The target is a bacteriocin immunity protein from Eubacteriales: MNNSTWKSDPRLHAMDASKIALLASFADELASTPENERMRAFLNLNQKLQKESISFSADEKELLFDVLCESLSPPERQKAEMIRRLAGRLR

The starting binder is a 64-residue minibinder: SEEEREEFIEELEKKLEKAKSFEEIASIVEEPIYFGDDEEDEEEKEELRARLLIIMLILLNGVQ

Co-folded model of the target and the binder:
Amino acid sequence: MNNSTWKSDPRLHAMDASKIALLASFADELASTPENERMRAFLNLNQKLQKESISFSADEKELLFDVLCESLSPPERQKAEMIRRLAGRLR
Amino acid sequence: SEEEREEFIEELEKKLEKAKSFEEIASIVEEPIYFGDDEEDEEEKEELRARLLIIMLILLNGVQ
Repeated sequence: MNNSTWKSDPRLHAMDASKIALLASFADELASTPENERMRAFLNLNQKLQKESISFSADEKELLFDVLCESLSPPERQKAEMIRRLAGRLR
Repeated sequence: SEEEREEFIEELEKKLEKAKSFEEIASIVEEPIYFGDDEEDEEEKEELRARLLIIMLILLNGVQ
């Protein structure tokens, strides 16, 4: 259960539970998907969000970023910060 | 080492600046990080990669 601590973080209780459950199921799917298939699975999940018109507010993105990054190692955290910077650029 | 991390960060930043599609960005994000801890379980590494992809999914949702 230690690998899923972000999924039970009490800060997520402020968000829509169905969106949290969806993200948790996506994470489980990606973690169990073989490396050679993971990109296709990821792109499919992204399209699923678009088809269902699921989006995240700026406050939700900030909250999720903090929760998801909390236990990352320094290089992983740096990669996550670069993704955030890129997202700001591409808006 | 810290020098290797700084070089990795610089190369990662250059790759991300040149990426032109969501697929290219996701490929760069998925790239494994091979320095740091030596004794990681492969399942922990896979979970961490999945988490980074979830971060990307959230932050870049709606970007095409």

The site is mostly helical, with nonpolar target residues such as Phe26, Leu30, Phe42, Met82 and Ile83 alongside charged Arg38, Lys79 and Arg85. All three binder helices touch it. Every structure and outcome here is computed from a model of the interface, and none is measured.

Each round mutates the baseline, the best binder so far. Mutated residues are the binder's, and the partners they touch are the target's.

## Round 1: positions 13 and 29

Glu13 packs on the target's Met82 and forms a salt bridge with Arg85. Val29 touches Ile83, and its backbone hydrogen-bonds to Lys79. If we introduce Glu13Phe/Val29Thr, should we expect the binder to improve?

No, expect a decline, and the baseline stays. The complex cannot be placed reliably, so new contacts are unknown. Losing a charge pair or putting a hydroxyl against nonpolar Ile83 could be responsible.

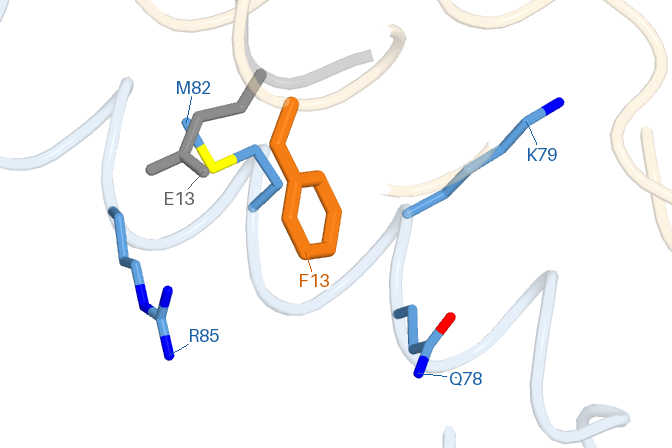
Glu13Phe near the target's Gln78, Lys79, Met82 and Arg85, with the old side chain gray, the new one orange and target residues blue. The close-ups each come from a single predicted structure, whose polar contacts are dashed; some don't hold up in repeat predictions, and the text doesn't count them.

## Round 2: positions 9 and 35

Ile9 rests on the target's Gln78, and the loop residue Phe35 on Pro75. Is predicted binding up, down or flat after Ile9Met/Phe35Tyr?

Flat, so neither is kept. Met9 adds Pro75 and Met82, while Tyr35 has no lasting partner. Gain and loss may cancel.

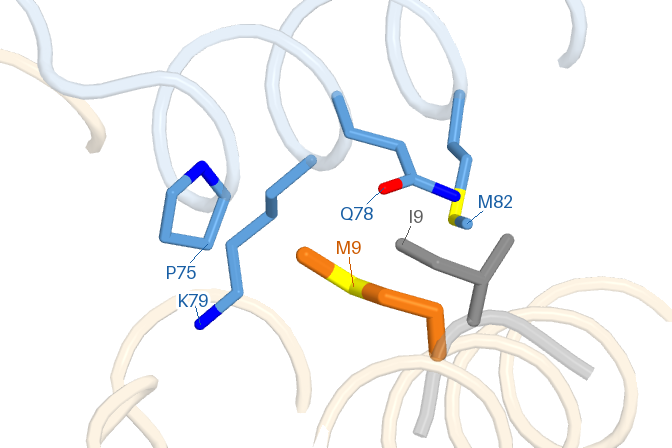
Ile9Met beside the target's Pro75, Gln78, Lys79 and Met82.

## Round 3: positions 8 and 12

In the first helix, Phe8 grazes the target's Lys79, and Leu12 lies against Lys79 and Met82. Is Phe8Tyr/Leu12Trp likely to strengthen binding?

No, it is probably neutral, and the baseline holds. Tyr8 packs and hydrogen-bonds with Lys79, and Trp12 keeps leucine's partners. The binder's Val29 and Ile33 lose Lys79, however, so the contacts seem merely redistributed.

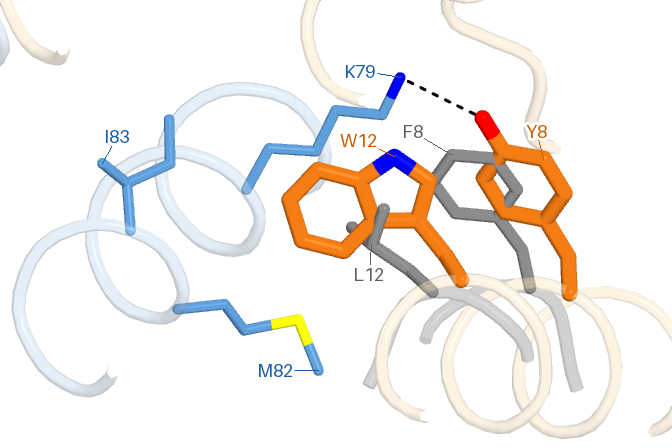
Phe8Tyr/Leu12Trp with the target's Lys79, Met82 and Ile83.

## Round 4: positions 23 and 52

Glu23 touches the target's Leu43, and Leu52, in the third helix, touches Ala80. Would you expect Glu23Asn/Leu52Trp to loosen the binder's hold?

No, the predicted hold is about the same, and both are dropped. Trp52 spreads onto Leu72, Glu76 and Lys79, but Asn23 hardly reaches Leu43 and the binder's Glu13 loses its salt bridge, perhaps offsetting the extra packing.

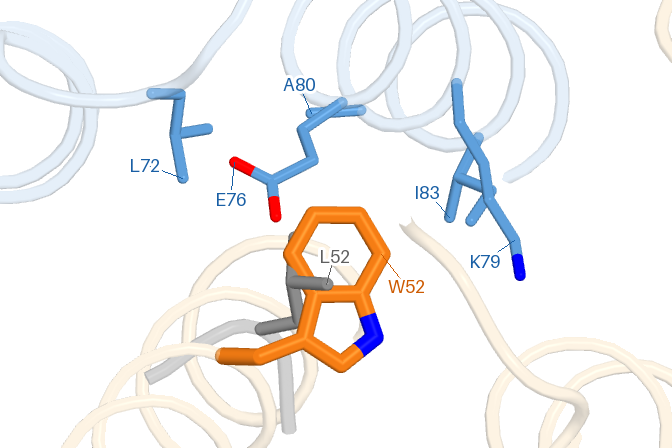
Leu52Trp among the target's Leu72, Glu76, Lys79, Ala80 and Ile83.

## Round 5: positions 9 and 46

Ile9 sits on the target's Gln78, while Glu46 pairs with Arg38. Is modelled binding tighter or looser after Ile9Trp/Glu46Asp?

Neither, really, so the baseline remains. The shorter Asp46 preserves the salt bridge. Trp9 hydrogen-bonds to Gln78 and adds Pro75, Lys79 and Met82. The contacts do not explain why this brings no gain.

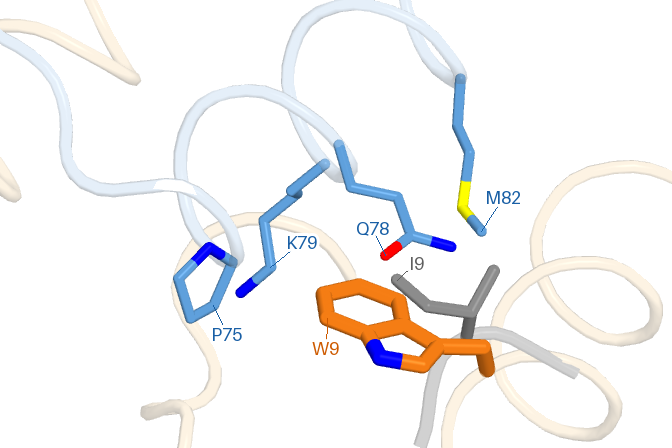
Ile9Trp against the target's Pro75, Gln78, Lys79 and Met82.

## Round 6: positions 58 and 59

Late in the third helix, Ile58 meets the target's Leu23, Phe56, Lys61 and Leu64, and Leu59 meets Phe65, Ile83 and Arg84. Is the predicted effect of Ile58Leu/Leu59Phe on affinity enhancing, neutral or detrimental?

Neutral, and nothing is carried forward. Leu58 gives up Lys61, which Phe59 picks up in place of Ile83. This patch apparently accepts different nonpolar shapes.

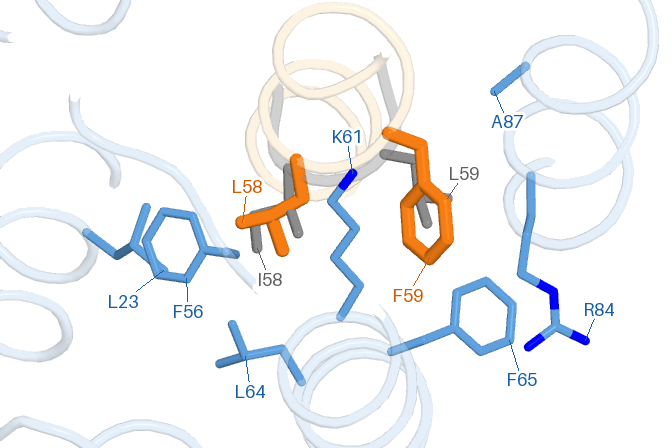
Ile58Leu/Leu59Phe with the target's Leu23, Phe56, Lys61, Leu64, Phe65 and Arg84.

## Round 7: positions 29 and 51

Val29 lies against the target's Ile83. Arg51 packs on Trp6 and Leu68 and hydrogen-bonds to Ser71. Should we expect Val29Asp/Arg51Trp to improve the binder?

No, expect a decline, leaving the baseline in place. The model finds no trustworthy arrangement. As in round 1, a polar group replaces valine beside Ile83, a plausible cost, though the bulky tryptophan may contribute.

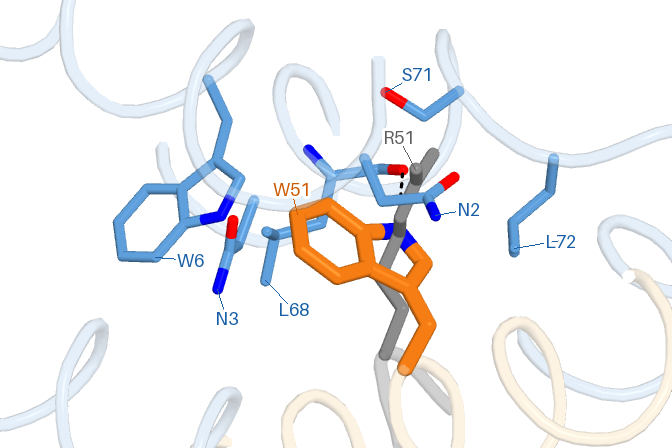
Arg51Trp near the target's Asn2, Asn3, Trp6, Leu68, Ser71 and Leu72.

## Round 8: positions 5 and 8

Arg5 only brushes the target's Pro74, as Phe8 does Lys79. Does Arg5Phe/Phe8Ala send predicted binding up, down or nowhere?

It stays flat, and the pair is set aside. Phe5 settles on Pro75, while Ala8 makes no consistent contact. Both positions appear peripheral in this pose.

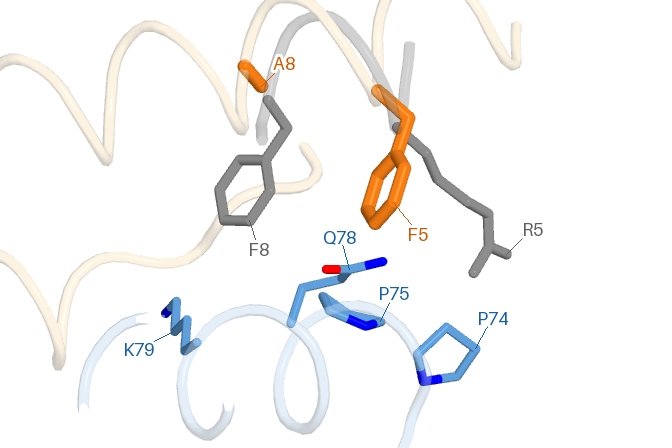
Arg5Phe/Phe8Ala beside the target's Pro74, Pro75, Gln78 and Lys79.

## Round 9: positions 28 and 48

Ile28 skims the target's Lys79, and Leu48 packs on Glu76. Is stronger binding likely with Ile28Leu/Leu48Met?

No, the prediction is neutral, and the baseline continues. Leu28 remains marginal, and Met48 adds Leu72, while the binder's Phe22 and Phe35 lose some packing. These conservative swaps probably change too little to matter.

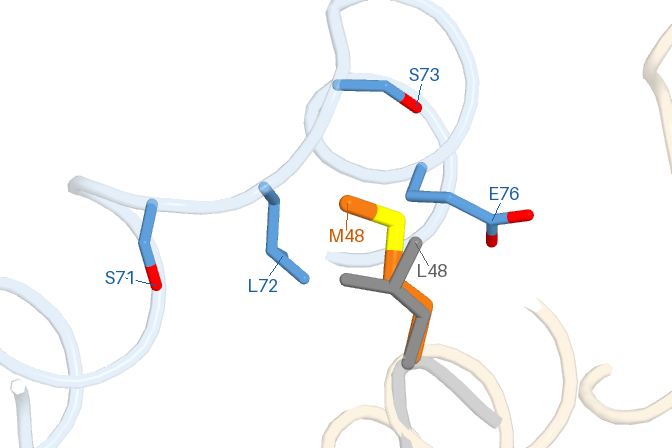
Leu48Met with the target's Ser71, Leu72, Ser73 and Glu76.

## Round 10: positions 16 and 54

Leu16 lightly touches the target's Met82, Leu86 and Arg89. Ile54 nestles against Phe26, Ala27 and Leu30. Would you expect Leu16Trp/Ile54Arg to loosen the hold?

Yes, the predicted hold loosens greatly, and both are discarded. No dependable binding mode emerges. Arginine likely pays heavily for burying its charge in a nonpolar patch, although crowding by Trp16 cannot be excluded.

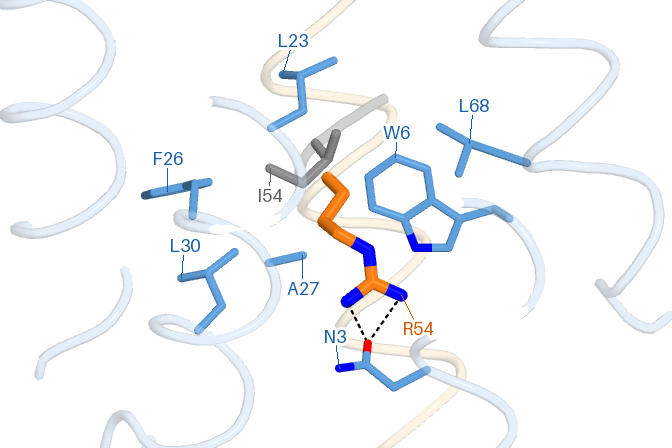
Ile54Arg amid the target's Trp6, Leu23, Phe26, Ala27, Leu30 and Leu68.

## Round 11: positions 16 and 61

Leu16 again starts in light contact, and Asn61, just past the third helix, hydrogen-bonds to the backbone of the target's Ile54. Should Leu16Met/Asn61Ile make binding tighter or looser?

Neither, by prediction, so the baseline stands. Met16 packs on Met82, and Ile61 exchanges the hydrogen bond for contact with Leu49, seemingly an even trade.

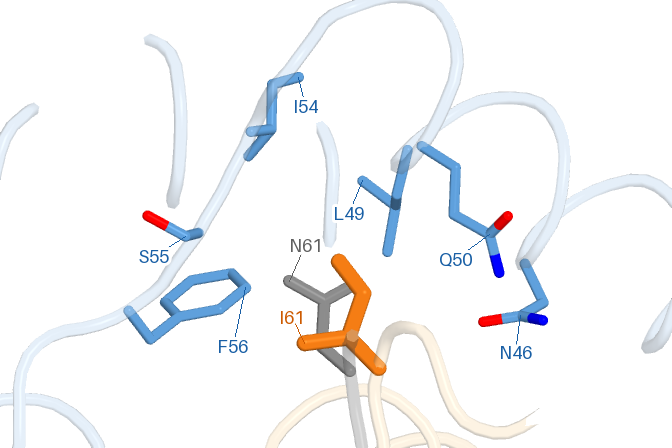
Asn61Ile near the target's Asn46, Leu49, Ile54, Ser55 and Phe56.

## Round 12: positions 9 and 27

Ile9 packs on the target's Gln78, and Ser27, in the second helix, scarcely reaches Met39. Would you classify Ile9Leu/Ser27Lys as enhancing, neutral or detrimental to predicted affinity?

Enhancing, and this becomes the baseline. Leu9 adds Pro75 and Met82, and Lys27 packs on Met39, presumably through its long hydrocarbon stem. Methionine at position 9 reached the same partners without a gain in round 2, so those contacts alone cannot explain the result.

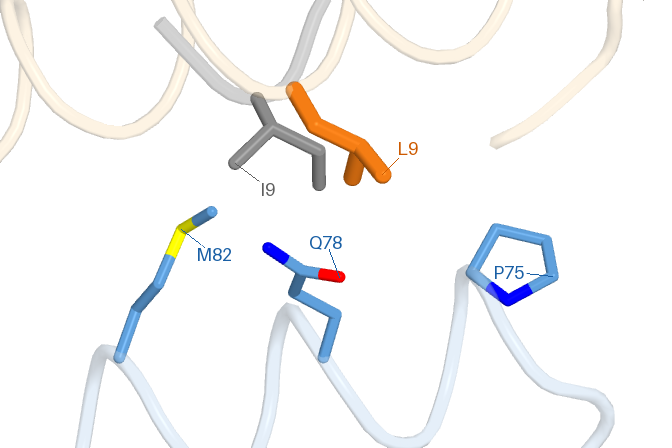
Ile9Leu beside the target's Pro75, Gln78 and Met82.

## Round 13: positions 13 and 50

Glu13 still touches the target's Met82 and pairs with Arg85. Ala50, in the third helix, faces Leu30 and Ala31. If we introduce Glu13Tyr/Ala50Tyr, should we expect an improvement?

No, expect a decline, so the round 12 baseline stays. Tyr13 keeps Met82 and trades the salt bridge for a hydrogen bond to Arg89. Tyr50 adds Arg38 and hydrogen-bonds to it and to Ala31's backbone. Both aromatic replacements of Glu13 accompany declines, suggesting its charge matters, though neither is tested alone.

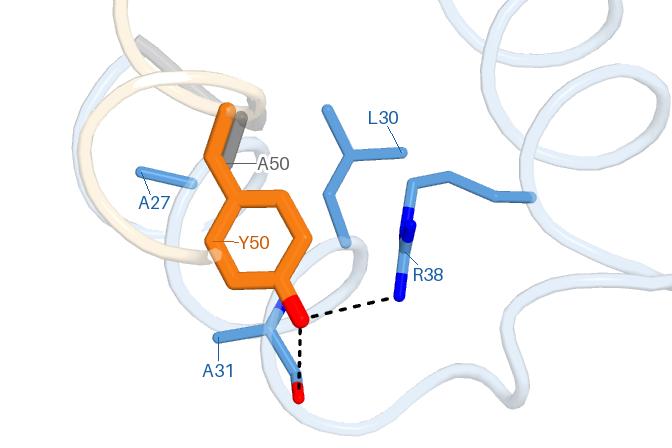
Ala50Tyr with the target's Ala27, Leu30, Ala31 and Arg38.

## Round 14: positions 32 and 50

Pro32, in the second helix, has no regular partner, and Ala50 touches the target's Leu30 and Ala31. Up, down or flat: where does predicted binding go after Pro32Val/Ala50Ile?

Up, by a large margin, giving a new baseline. Val32 packs on Lys79, Met82 and Ile83, and Ile50 extends to Ala27 and Arg38. The first helix's contacts shift too, with the binder's Glu6 now pairing with Arg85. Added nonpolar packing may help, as may removing a proline, which lacks the backbone NH for helical hydrogen bonding. The credit belongs to the pair.

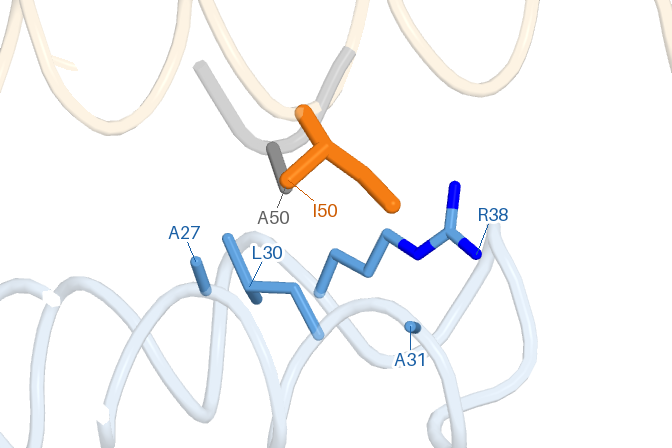
Ala50Ile against the target's Ala27, Leu30, Ala31 and Arg38.

## Round 15: positions 22 and 51

Phe22 packs on the target's Phe42, Leu43 and Asn46. Arg51 touches Trp6 and Leu68 and hydrogen-bonds to Ser71 and the backbones of Asn2 and Leu68. Is Phe22Ile/Arg51Ile likely to strengthen binding?

No, it is probably neutral, and neither is adopted. Ile22 makes only glancing contact, and Ile51 loses the hydrogen bonds but packs on Leu68, Ser71 and Leu72. The binder's Leu48 and Leu52 also gain Leu72, which may compensate.

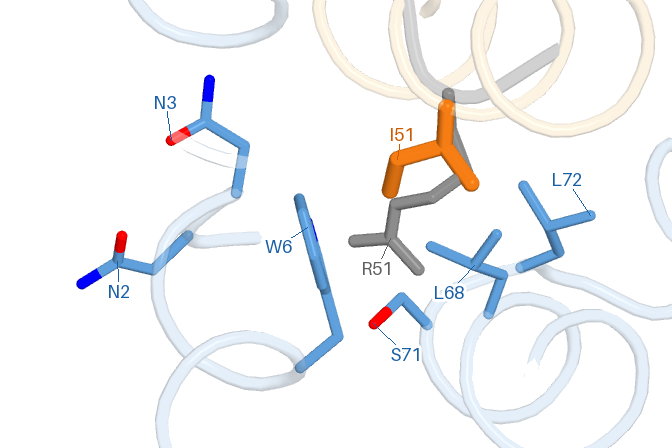
Arg51Ile near the target's Asn2, Asn3, Trp6, Leu68, Ser71 and Leu72.

## Round 16: positions 26 and 60

Ala26 fits against the target's Met39 and Phe42, and Leu60 against Ala87. Would you expect Ala26Glu/Leu60Ser to loosen the hold?

Yes, the modelled hold loosens sharply, and the baseline is retained. Glu26 only grazes Glu35, Arg38 and Met39, Ser60 just reaches Leu90, and the binder's Glu23, Val29 and Glu30 lose packing. A larger, charged side chain may push the second helix away, while serine gives up nonpolar surface.

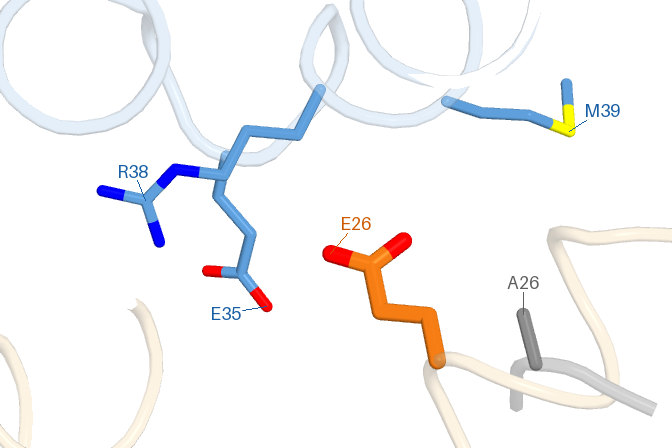
Ala26Glu with the target's Glu35, Arg38 and Met39, the old binder laid onto the new pose.

## The resulting binder

The best design, from round 14, carries Ile9Leu/Ser27Lys/Pro32Val/Ala50Ile: SEEEREEFLEELEKKLEKAKSFEEIAKIVEEVIYFGDDEEDEEEKEELRIRLLIIMLILLNGVQ

Its interface is confidently modelled, and it is predicted to bind far better than the start.

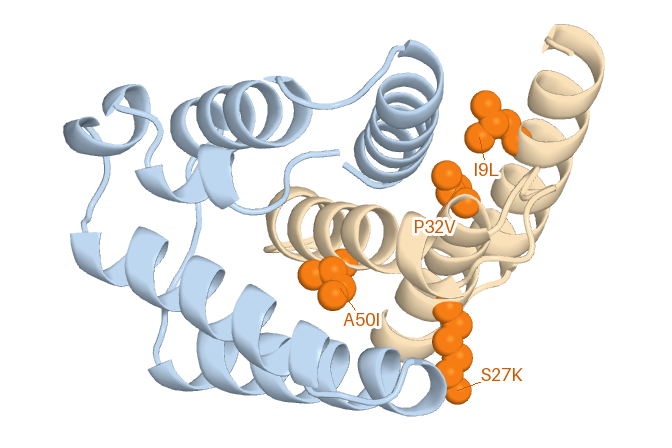
The final complex, with the target pale blue, the binder pale orange and side chains that differ from the start as orange spheres.

## What the target wants

The predictions favor a broad nonpolar core. The binder's Ile50, Leu53, Ile54 and Leu57 cover the patch around the target's Phe26, Ala27 and Leu30, while Val29, Val32, Leu52 and Met56 gather around its Ile83. Medium aliphatic side chains suit these sites, as well as binder positions 9 and 60. Small Ala26 and the long stem of Lys27 fit against the target's Met39.

At the rim, the models favor keeping the binder's Glu6 and Glu13 near the target's Arg85, and an acid at position 46 for its Arg38. Binder positions 8, 48, 58 and 59 appear more forgiving.

Because mutations come in pairs, the cautions are inferences: avoid polar or charged side chains at binder positions 26, 29, 54 and 60, aromatics at 13, and proline at 32. Extra bulk that only adds contacts is no assurance of tighter predicted binding.